Client: The target is ApaG, a protein linked to Co2+/Mg2+ efflux, here from Bacteroidota, and the binder is a nanobody. Which surface of the target does the binder cover? Residues are numbered sequentially along each chain, not by an antibody scheme.
Target sequence: MPMTSDLSSKVTEGIRVNVRCTYVHDESSPRHHYFLFAYKISIINESPFPVQLLRRCWHITDGYGQKREVKGKGVIGKQPHIPPGQSHEYVSGVDFTGPIGRMQGHYIMKRTTDNSLLKVEIPPFVLCYPFLNN
Starting nanobody: EVQLVESGGGQVETGGSLRLSCQASGSVSGINHIAWFRQRPGKEREFVATIALRLGIITYGSSVKGRFTISRDNAKSTVYLQMNSLKPEDTAVYYCYAESYYGDSWGQGTQVTVSS

A model of the two together, with the target as the first chain:
């Protein structure tokens, strides 16, 4: 699934989080107030220490200002180990009843060498229905 | 809130097949992924397969790739795991998992026993 957004990127203590997203035309229905987006997350360990992703926390705001918080263990049920120089990548979805939304949040990760915890920031990104929908 | 009910477990001989079902109810429109995990005796729970429901992206664990197939029936809010060429090592409790932006949900599990 090709991503159409500019790259959003943020580094926390050597852990880079990259996000791209796209509108999912074939599974959306604007006339029925259903706007589906896909987002691709890449988590790159640019630190010298191995880490394990433990939990996720999302803050999601729609175009009407309504906020949602999503917390959970892992990502897609997994708590991946990411050694130095390695990455973990996944794609997920979010829907809104209007044509624009915003997501941000963080992961809680463990540095497995000393069991310390890191709050790794996810860069804020906007999900916007394309102006030219063909 | 999402509720998940697994079914289809049982006993089968080596080389046989079973189909597990995971029926979702409640806030099903918010589900991003349905996945299967299993817990073999004395082992930690391990990933088996996942499907991104609205995106159609499927991923398998390496130990089951080529033998297991995940699929969905959206009209019944149900995800299936077709398990072929079963081995004694596949003996486990199989759990359905849903990730949604309302939170995570786990089923109660269904036992699969593969006899020699």
């Amino acid at each position: 699934m090709p991503m159409t957004s500019d790259l959003s990127s943020k580094v926390t203590e050597g852990i880079r989080v990259n996000v791209r997203c796209t509108y999912v035309h074939d599974e959306s229905s604007p006339r029925h107030h259903y706007f589906l987006f896909a987002y691709k997350i890449s988590i790159i360990n640019e630190s010298p220490f191995p880490v394990q992703l433990l939990r996720r926390c999302w803050h999601i705001t729609d175009g009407y200002g309504q906020k949602r918080e999503v917390k959970g263990k892992g990502v897609i049920g997994k708590q991946p180990h990411i050694p130095p120089g390695q990455s973990h990548e996944y794609v997920s979805g979010v829907d809104f009843t209007g044509p624009i939304g915003r997501m941000q949040g963080h992961y809680i990760m463990k540095r497995t060498t000393d069991n310390s915890l890191l709050k790794v920031e996810i860069p804020p990104f906007v999900l916007c229905y394309p102006f030219l929908n063909n | 809130e999402v509720q998940l009910v697994e079914s289809g477990g049982g006993q089968v001989e080596t080389g046989g097949s079973l189909r597990l079902s995971c029926q979702a109810s409640g806030s099903v429109s918010g589900i991003n992924h349905i996945a299967w995990f299993r817990q073999r005796p004395g082992k930690e729970r391990e990933f088996v397969a996942t499907i991104a429901l609205r995106l159609g992206i499927i991923t398998y664990g390496s130990s089951v790739k080529g033998r297991f197939t995940i699929s969905r029936d959206n009209a019944k809010s149900t995800v299936y795991l077709q398990m072929n060429s079963l081995k004694p090592e596949d003996t486990a409790v199989y759990y359905c998992y849903a990730e949604s932006y309302y939170g995570d949900s786990w089923g109660q599990g269904t036992q699969v026993t593969v006899s020699s």

Consultant: It covers a face built mostly from strands, edged by loops. One part is greasy, with L36, A38, V70 and V91. Another is charged, with R56, R68 and K73 positive and D95 negative. The loop at I76, G77 and K78 forms an edge. In the starting design, CDR2 residue R54 pairs with D95 and L55 packs on M1, A38 and S92. In CDR3, E99 and D104 both pair with R56, while Y101 lies across I60, R68, V70, V94 and D95. Framework residues F37 and F47 rest on G77 and K78. Everything said here about structure or binding comes from a structure prediction model; none of it has been measured in a laboratory.

Client: Take two CDR3 replacements together on the starting design: E99→I and Y101→R. What happens?

Consultant: This mutant is predicted to bind much more weakly, so the starting design remains the best design so far. E99 had a salt bridge with R56 and a hydrogen bond to the backbone of I76; Y101 had broad packing and a hydrogen bond to D95. The model settles on no reliable arrangement for the mutant, so its new contacts can't be read. One likely factor is that isoleucine's side chain can neither carry charge nor hydrogen-bond, but the two replacements aren't separated.

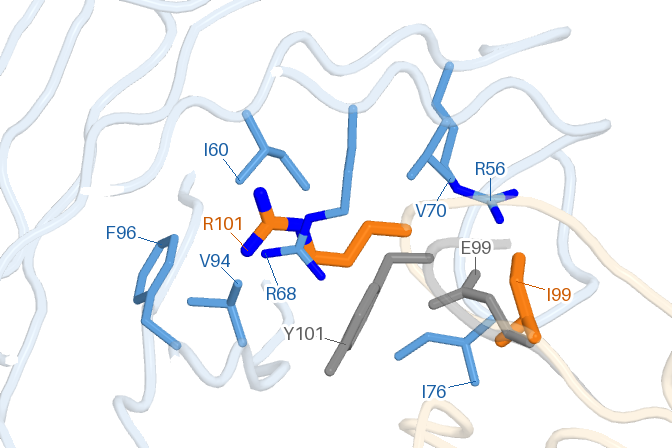
E99→I and Y101→R laid onto the starting design's pose, with old side chains gray, new ones orange, and target residues R56, I60, R68, V70, I76, V94 and F96 blue. Dashes in these pictures mark polar contacts in a single prediction; the text counts only contacts that most of the models share.

Client: Now E99→D with G103→R, again in CDR3 of the starting design?

Consultant: Predicted affinity is about the same, and the starting design is kept. D99 makes only slight contact with R56 and I76, perhaps because aspartate is shorter than glutamate. G103 grazed the target's K71, and R103 finds no lasting partner. T50 also loses its packing on I76, and D104 its hydrogen bond to the backbone of K73. Against that, H33 now packs on S92 and F37 on K78, which may balance the losses.

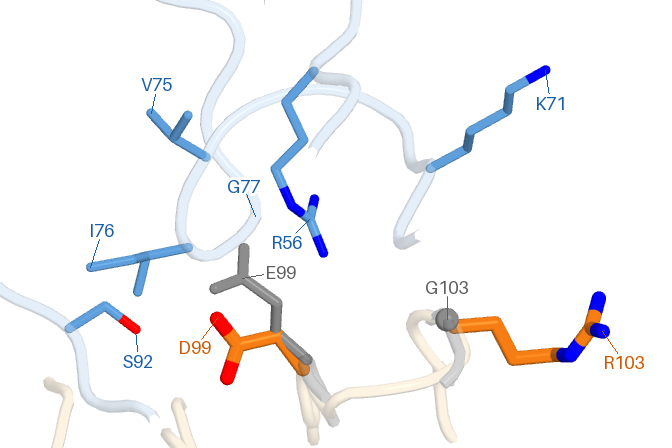
E99→D and G103→R, with target residues R56, K71, V75, I76, G77 and S92.

Client: What about three at once on the starting design: G30→R in CDR1, with E99→Q and Y101→R in CDR3?

Consultant: This mutant is predicted to bind more tightly, and all three replacements are carried forward. G30 had no steady contact; R30 forms a salt bridge with D95. R101 gives up most of the tyrosine's packing but also pairs with D95, despite sitting near the like-charged R68. Q99 loses R56 and hydrogen-bonds to S92 instead. The probable gain is positive charge beside the negative D95, though the trio can't be divided into individual contributions.

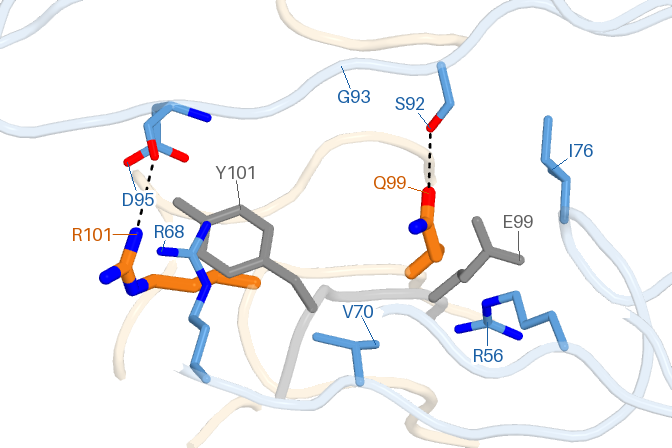
E99→Q and Y101→R, with target residues R56, R68, V70, I76, S92, G93 and D95.

Client: On that new best design so far, T50→S in CDR2 and Q99→E in CDR3?

Consultant: The pair is expected to help, and both are carried forward, which restores the original glutamate at 99. The contacts don't explain why. E99 keeps the hydrogen bond to S92 that Q99 had, S50 loses a light touch on I76, and H33 drops a hydrogen bond to S92.

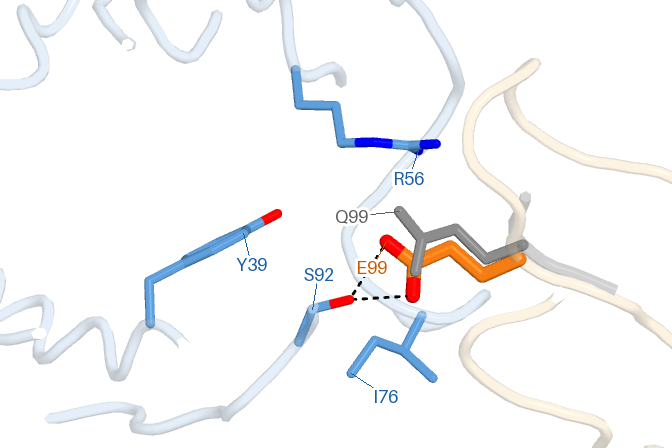
Q99→E, with target residues Y39, R56, I76 and S92.

Client: And E99→Q once more, this time with Y102→F beside it in CDR3?

Consultant: This mutant is predicted to bind worse, so E99 and Y102 stay. Again the contacts say little: Q99 still hydrogen-bonds to S92, H33 regains its own bond there, and F102 merely loses a faint contact with V70. Glutamate's charge may matter in a way the contacts miss, but Y102→F could equally be responsible.

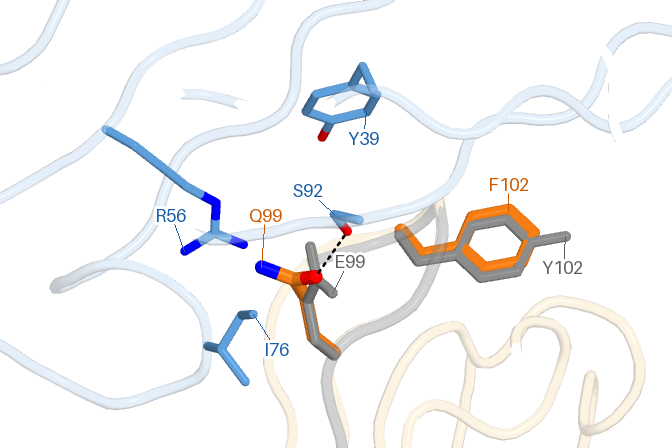
E99→Q and Y102→F, with target residues Y39, R56, I76 and S92.

Client: Suppose two aromatics go in: H33→F in CDR1 and R101→W in CDR3.

Consultant: That is expected to hurt, and badly; neither is kept. H33 packs on I76 and S92 and hydrogen-bonds to the backbone of V91, while R101 holds D95 by a salt bridge. The model gives no dependable placement for the new side chains. Phenylalanine can't hydrogen-bond through its side chain and tryptophan has no charge to offer D95, so either loss could contribute.

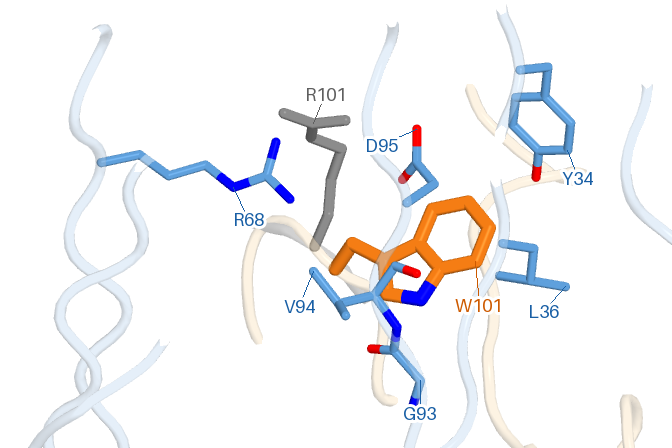
R101→W, with target residues Y34, L36, R68, G93, V94 and D95.

Client: Next, R54→E in CDR2, with E99→D and R101→Y in CDR3?

Consultant: Predicted affinity is much lower, and the best design so far is unchanged. R54 bonded to Y34 and paired with D95; E54 keeps only the packing on L36 and comes close to the target's E27, which is also negative. D99 just grazes R56 and I76. Y101 does hydrogen-bond to D95 and pack around it, but without a salt bridge. Repulsion between E54 and E27 is a plausible cause, though not an isolated one.

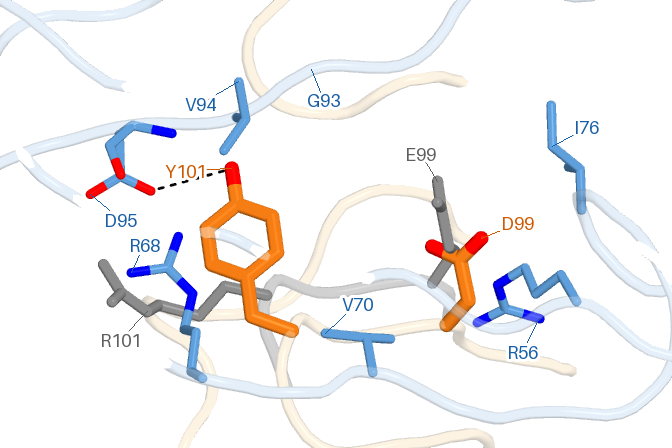
E99→D and R101→Y, with target residues R56, R68, V70, I76, G93, V94 and D95.

Client: Two neighbours in CDR1, then: S29→F and R30→H?

Consultant: The model sees essentially no difference in binding, so S29 and R30 stay. F29 packs on Y34, which S29 scarcely reached. H30 swaps the arginine's salt bridge with D95 for a hydrogen bond, and L55 loses its packing on S92. The new aromatic packing may offset the weaker hold on D95.

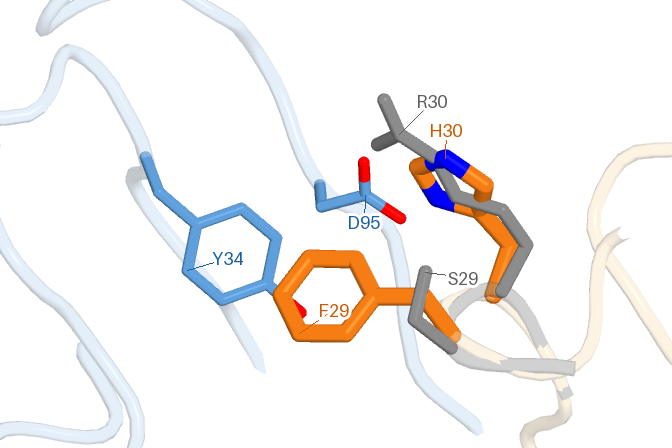
S29→F and R30→H, with target residues Y34 and D95.

Client: How about H33→M in CDR1, L55→I in CDR2 and R101→I in CDR3?

Consultant: This mutant is predicted to bind far worse, and none of the three is kept. At stake are H33's hydrogen bond to the backbone of V91, L55's packing on M1, V24, A38 and S92, and R101's salt bridge with D95. No trustworthy pose emerges to show what replaces them. Neither methionine nor isoleucine carries a charge for D95, which may be part of the problem.

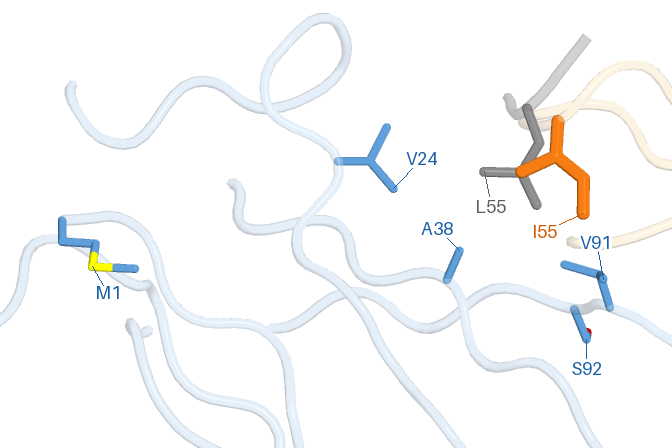
L55→I, with target residues M1, V24, A38, V91 and S92.

Client: R30→H again, now with G103→M in CDR3?

Consultant: The pair is predicted to impair binding, and the best design so far stands. This time H30 makes no steady contact, whereas R30 paired with D95. M103 loses even the glancing contacts G103 had with R56 and V70. R54 and E99 pick up some contacts, but N32 stops packing on G93. The missing charge opposite D95 may contribute, with methionine's share unknown.

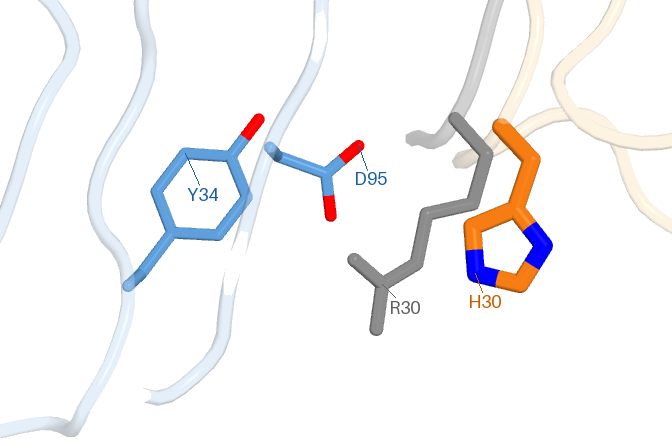
R30→H, with target residues Y34 and D95.

Client: What if R54→F in CDR2 is combined with Y102→E in CDR3?

Consultant: Binding is predicted to improve, and both are carried forward. R54 had a hydrogen bond to Y34, packing on L36 and a salt bridge with D95. F54 gives up the polar links but packs on V24, E27, L36, A38, S92 and G93. E102, like Y102, only skims V70. The likeliest benefit is a large nonpolar ring on a partly greasy surface, with R30 and R101 still pairing with D95, but E102's effect isn't isolated.

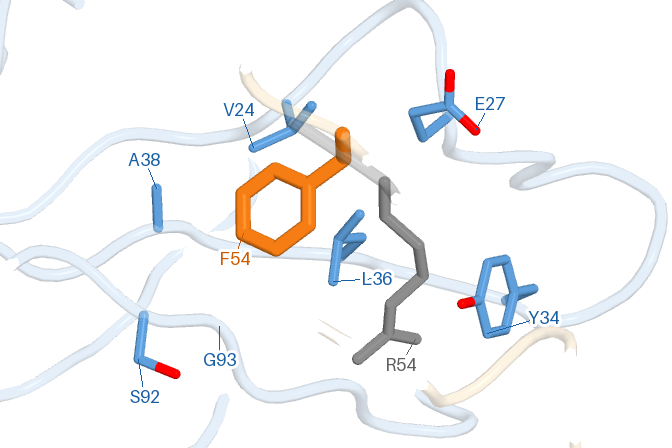
R54→F, with target residues V24, E27, Y34, L36, A38, S92 and G93.

Client: On that design, F54→L in CDR2 with Y97→T and R101→N in CDR3?

Consultant: This mutant is expected to bind much more weakly, and all three are dropped. F54 packs widely, Y97 packs on I76 and G77 and hydrogen-bonds to the backbone of G77, and R101 contacts Y34 and L36 as well as pairing with D95. The model can't place the replacements with confidence. All three are smaller, so lost contact area is a reasonable guess.

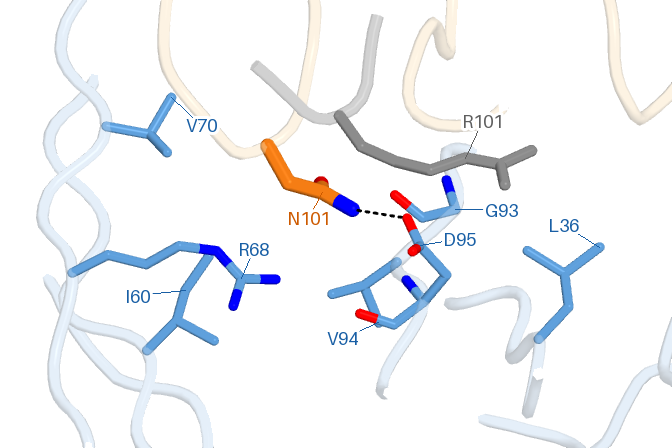
R101→N, with target residues L36, I60, R68, V70, G93, V94 and D95.

Client: N32→S in CDR1, with G103→L and D104→S in CDR3?

Consultant: It is predicted to impair binding severely, so nothing changes in the best design so far. N32 hydrogen-bonds to S92 and to the backbone of G93; S32 holds neither. S104 brushes R56 where D104 had a salt bridge, although E99 now pairs with R56 instead. L103 touches no more than glycine did. Serine's small side chain may simply reach too little, at 32, 104 or both.

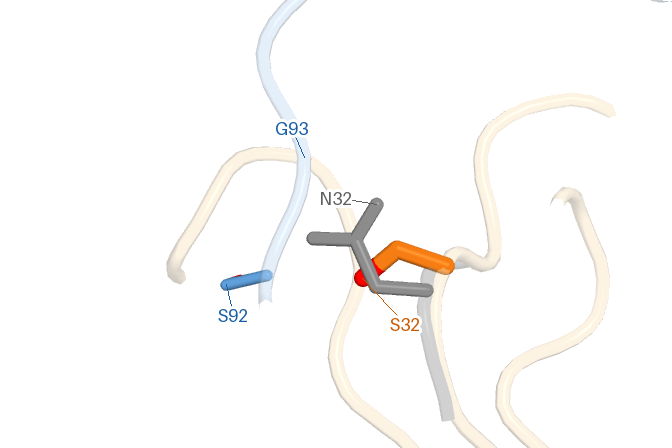
N32→S, with target residues S92 and G93.

Client: And both arginines near D95 made aromatic: R30→Y in CDR1 and R101→W in CDR3?

Consultant: Predicted affinity drops sharply, and both arginines stay. Y30 finds no steady contact. W101 packs on the target's Y39, I60, V70, V94 and M103, but both salt bridges with D95 are gone and the whole binder shifts on the target. Leaving D95 without a positive partner probably costs more than the new packing returns.

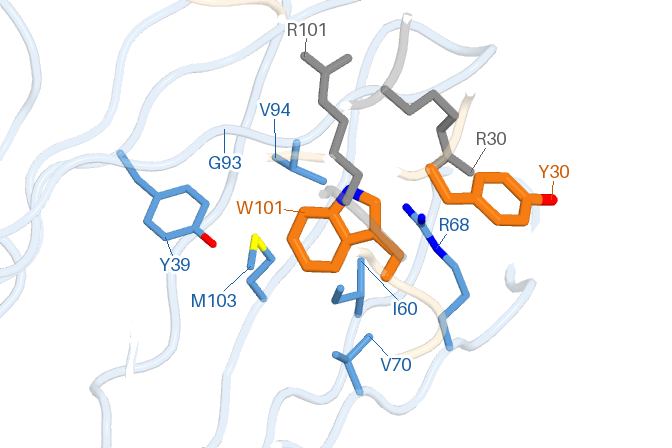
R30→Y and R101→W, with target residues Y39, I60, R68, V70, G93, V94 and M103.

Client: Tyrosine at two places, F54→Y in CDR2 and R101→Y in CDR3?

Consultant: The mutant is predicted to bind far more weakly, and neither is kept. Y54 packs only on E27 and L36, a fraction of what F54 covers. Y101 still packs on V94 and D95 but loses the salt bridge and its contacts with Y34 and L36. Tyrosine is uncharged, so it can't replace arginine's pairing with D95; what Y54 costs by itself is unclear.

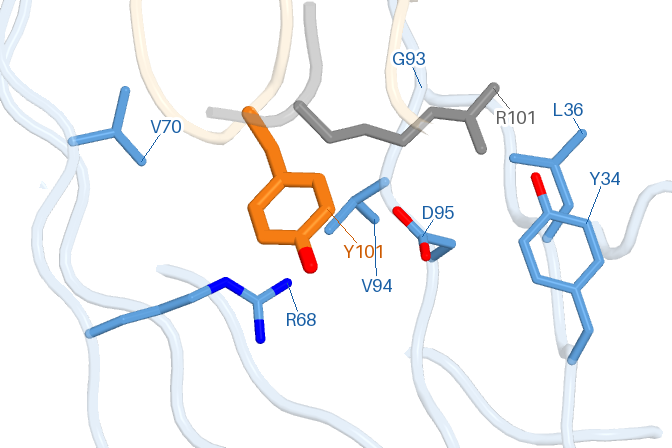
R101→Y, with target residues Y34, L36, R68, V70, G93, V94 and D95.

Client: Returning CDR2 to arginine, F54→R, along with I34→M in CDR1?

Consultant: This is expected to hurt a great deal, so F54 and I34 remain. R54 recovers its hydrogen bond to Y34 and salt bridge with D95, yet the wide packing of F54 disappears. Residue 34 has no steady target contact either way. With R30 and R101 already serving D95, a third arginine may add less than the ring did, though I34→M may also play a part.

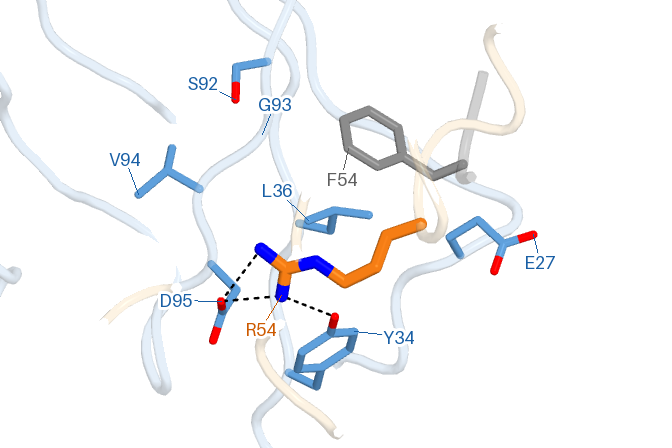
F54→R, with target residues E27, Y34, L36, S92, G93, V94 and D95.

Client: Then F54→V and L55→M in CDR2, with D104→E in CDR3?

Consultant: The trio is predicted to bind much worse, and none is carried forward. V54 and M55 each pack only on A38, so the contacts with L36, M1 and V91 are lost from CDR2. E104 no longer holds R56, despite keeping the negative charge. Valine's smaller size probably explains part of the lost packing.

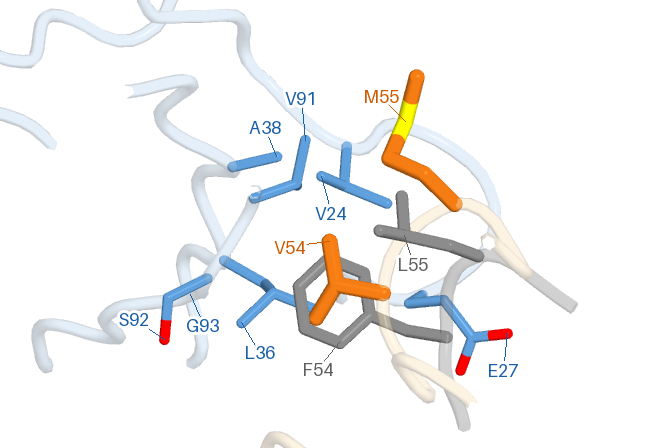
F54→V and L55→M, with target residues V24, E27, L36, A38, V91, S92 and G93.

Client: Which design comes out best overall, and how does it compare with the start?

Consultant: The best is the mutant that brought in F54 and E102. Against the start it carries G30→R, T50→S, R54→F, Y101→R and Y102→E, and it is predicted to bind far more tightly, with a confidently modelled interface.
Final design: EVQLVESGGGQVETGGSLRLSCQASGSVSRINHIAWFRQRPGKEREFVASIALFLGIITYGSSVKGRFTISRDNAKSTVYLQMNSLKPEDTAVYYCYAESREGDSWGQGTQVTVSS

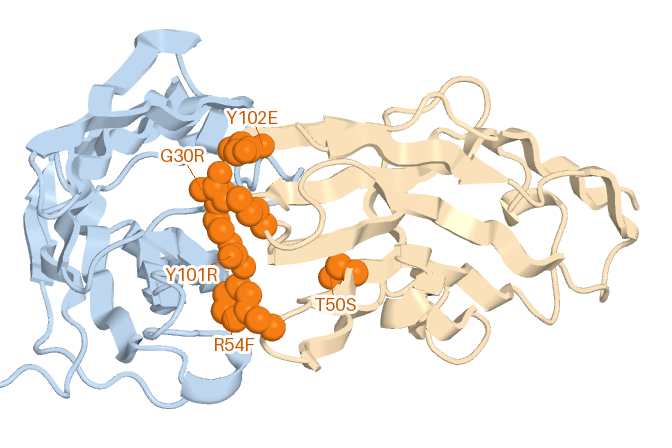
The whole final complex, with the target pale blue, the binder pale orange, and the side chains that differ from the start as orange spheres.

Client: So what does this target want from a binder?

Consultant: The predictions favor positive charge at D95, above all arginine at 101: once it was in place, every mutant replacing it did far worse, though always with other changes. Arginine at 30 supports it; histidine there gave mixed results. At 54, they favor phenylalanine spread over L36, A38 and their neighbours. Arginine served there earlier, but smaller, polar or negative side chains came with large losses.

Around these, the predictions favor keeping N32 and H33 for their hydrogen bonds to the S92 and V91 stretch, L55 for packing, Y97 at the I76 and G77 edge, and D104 for R56. Each was changed only in company, so the evidence is suggestive. Glutamate looks the safest choice at 99, for reasons the contacts leave open. F37 and F47 also touch the G77 and K78 edge, but were never varied.

What to avoid is stripping charge from around D95, placing negative charge near E27, and trading F54's broad packing for a smaller side chain. Filling position 103 never brought a predicted gain either.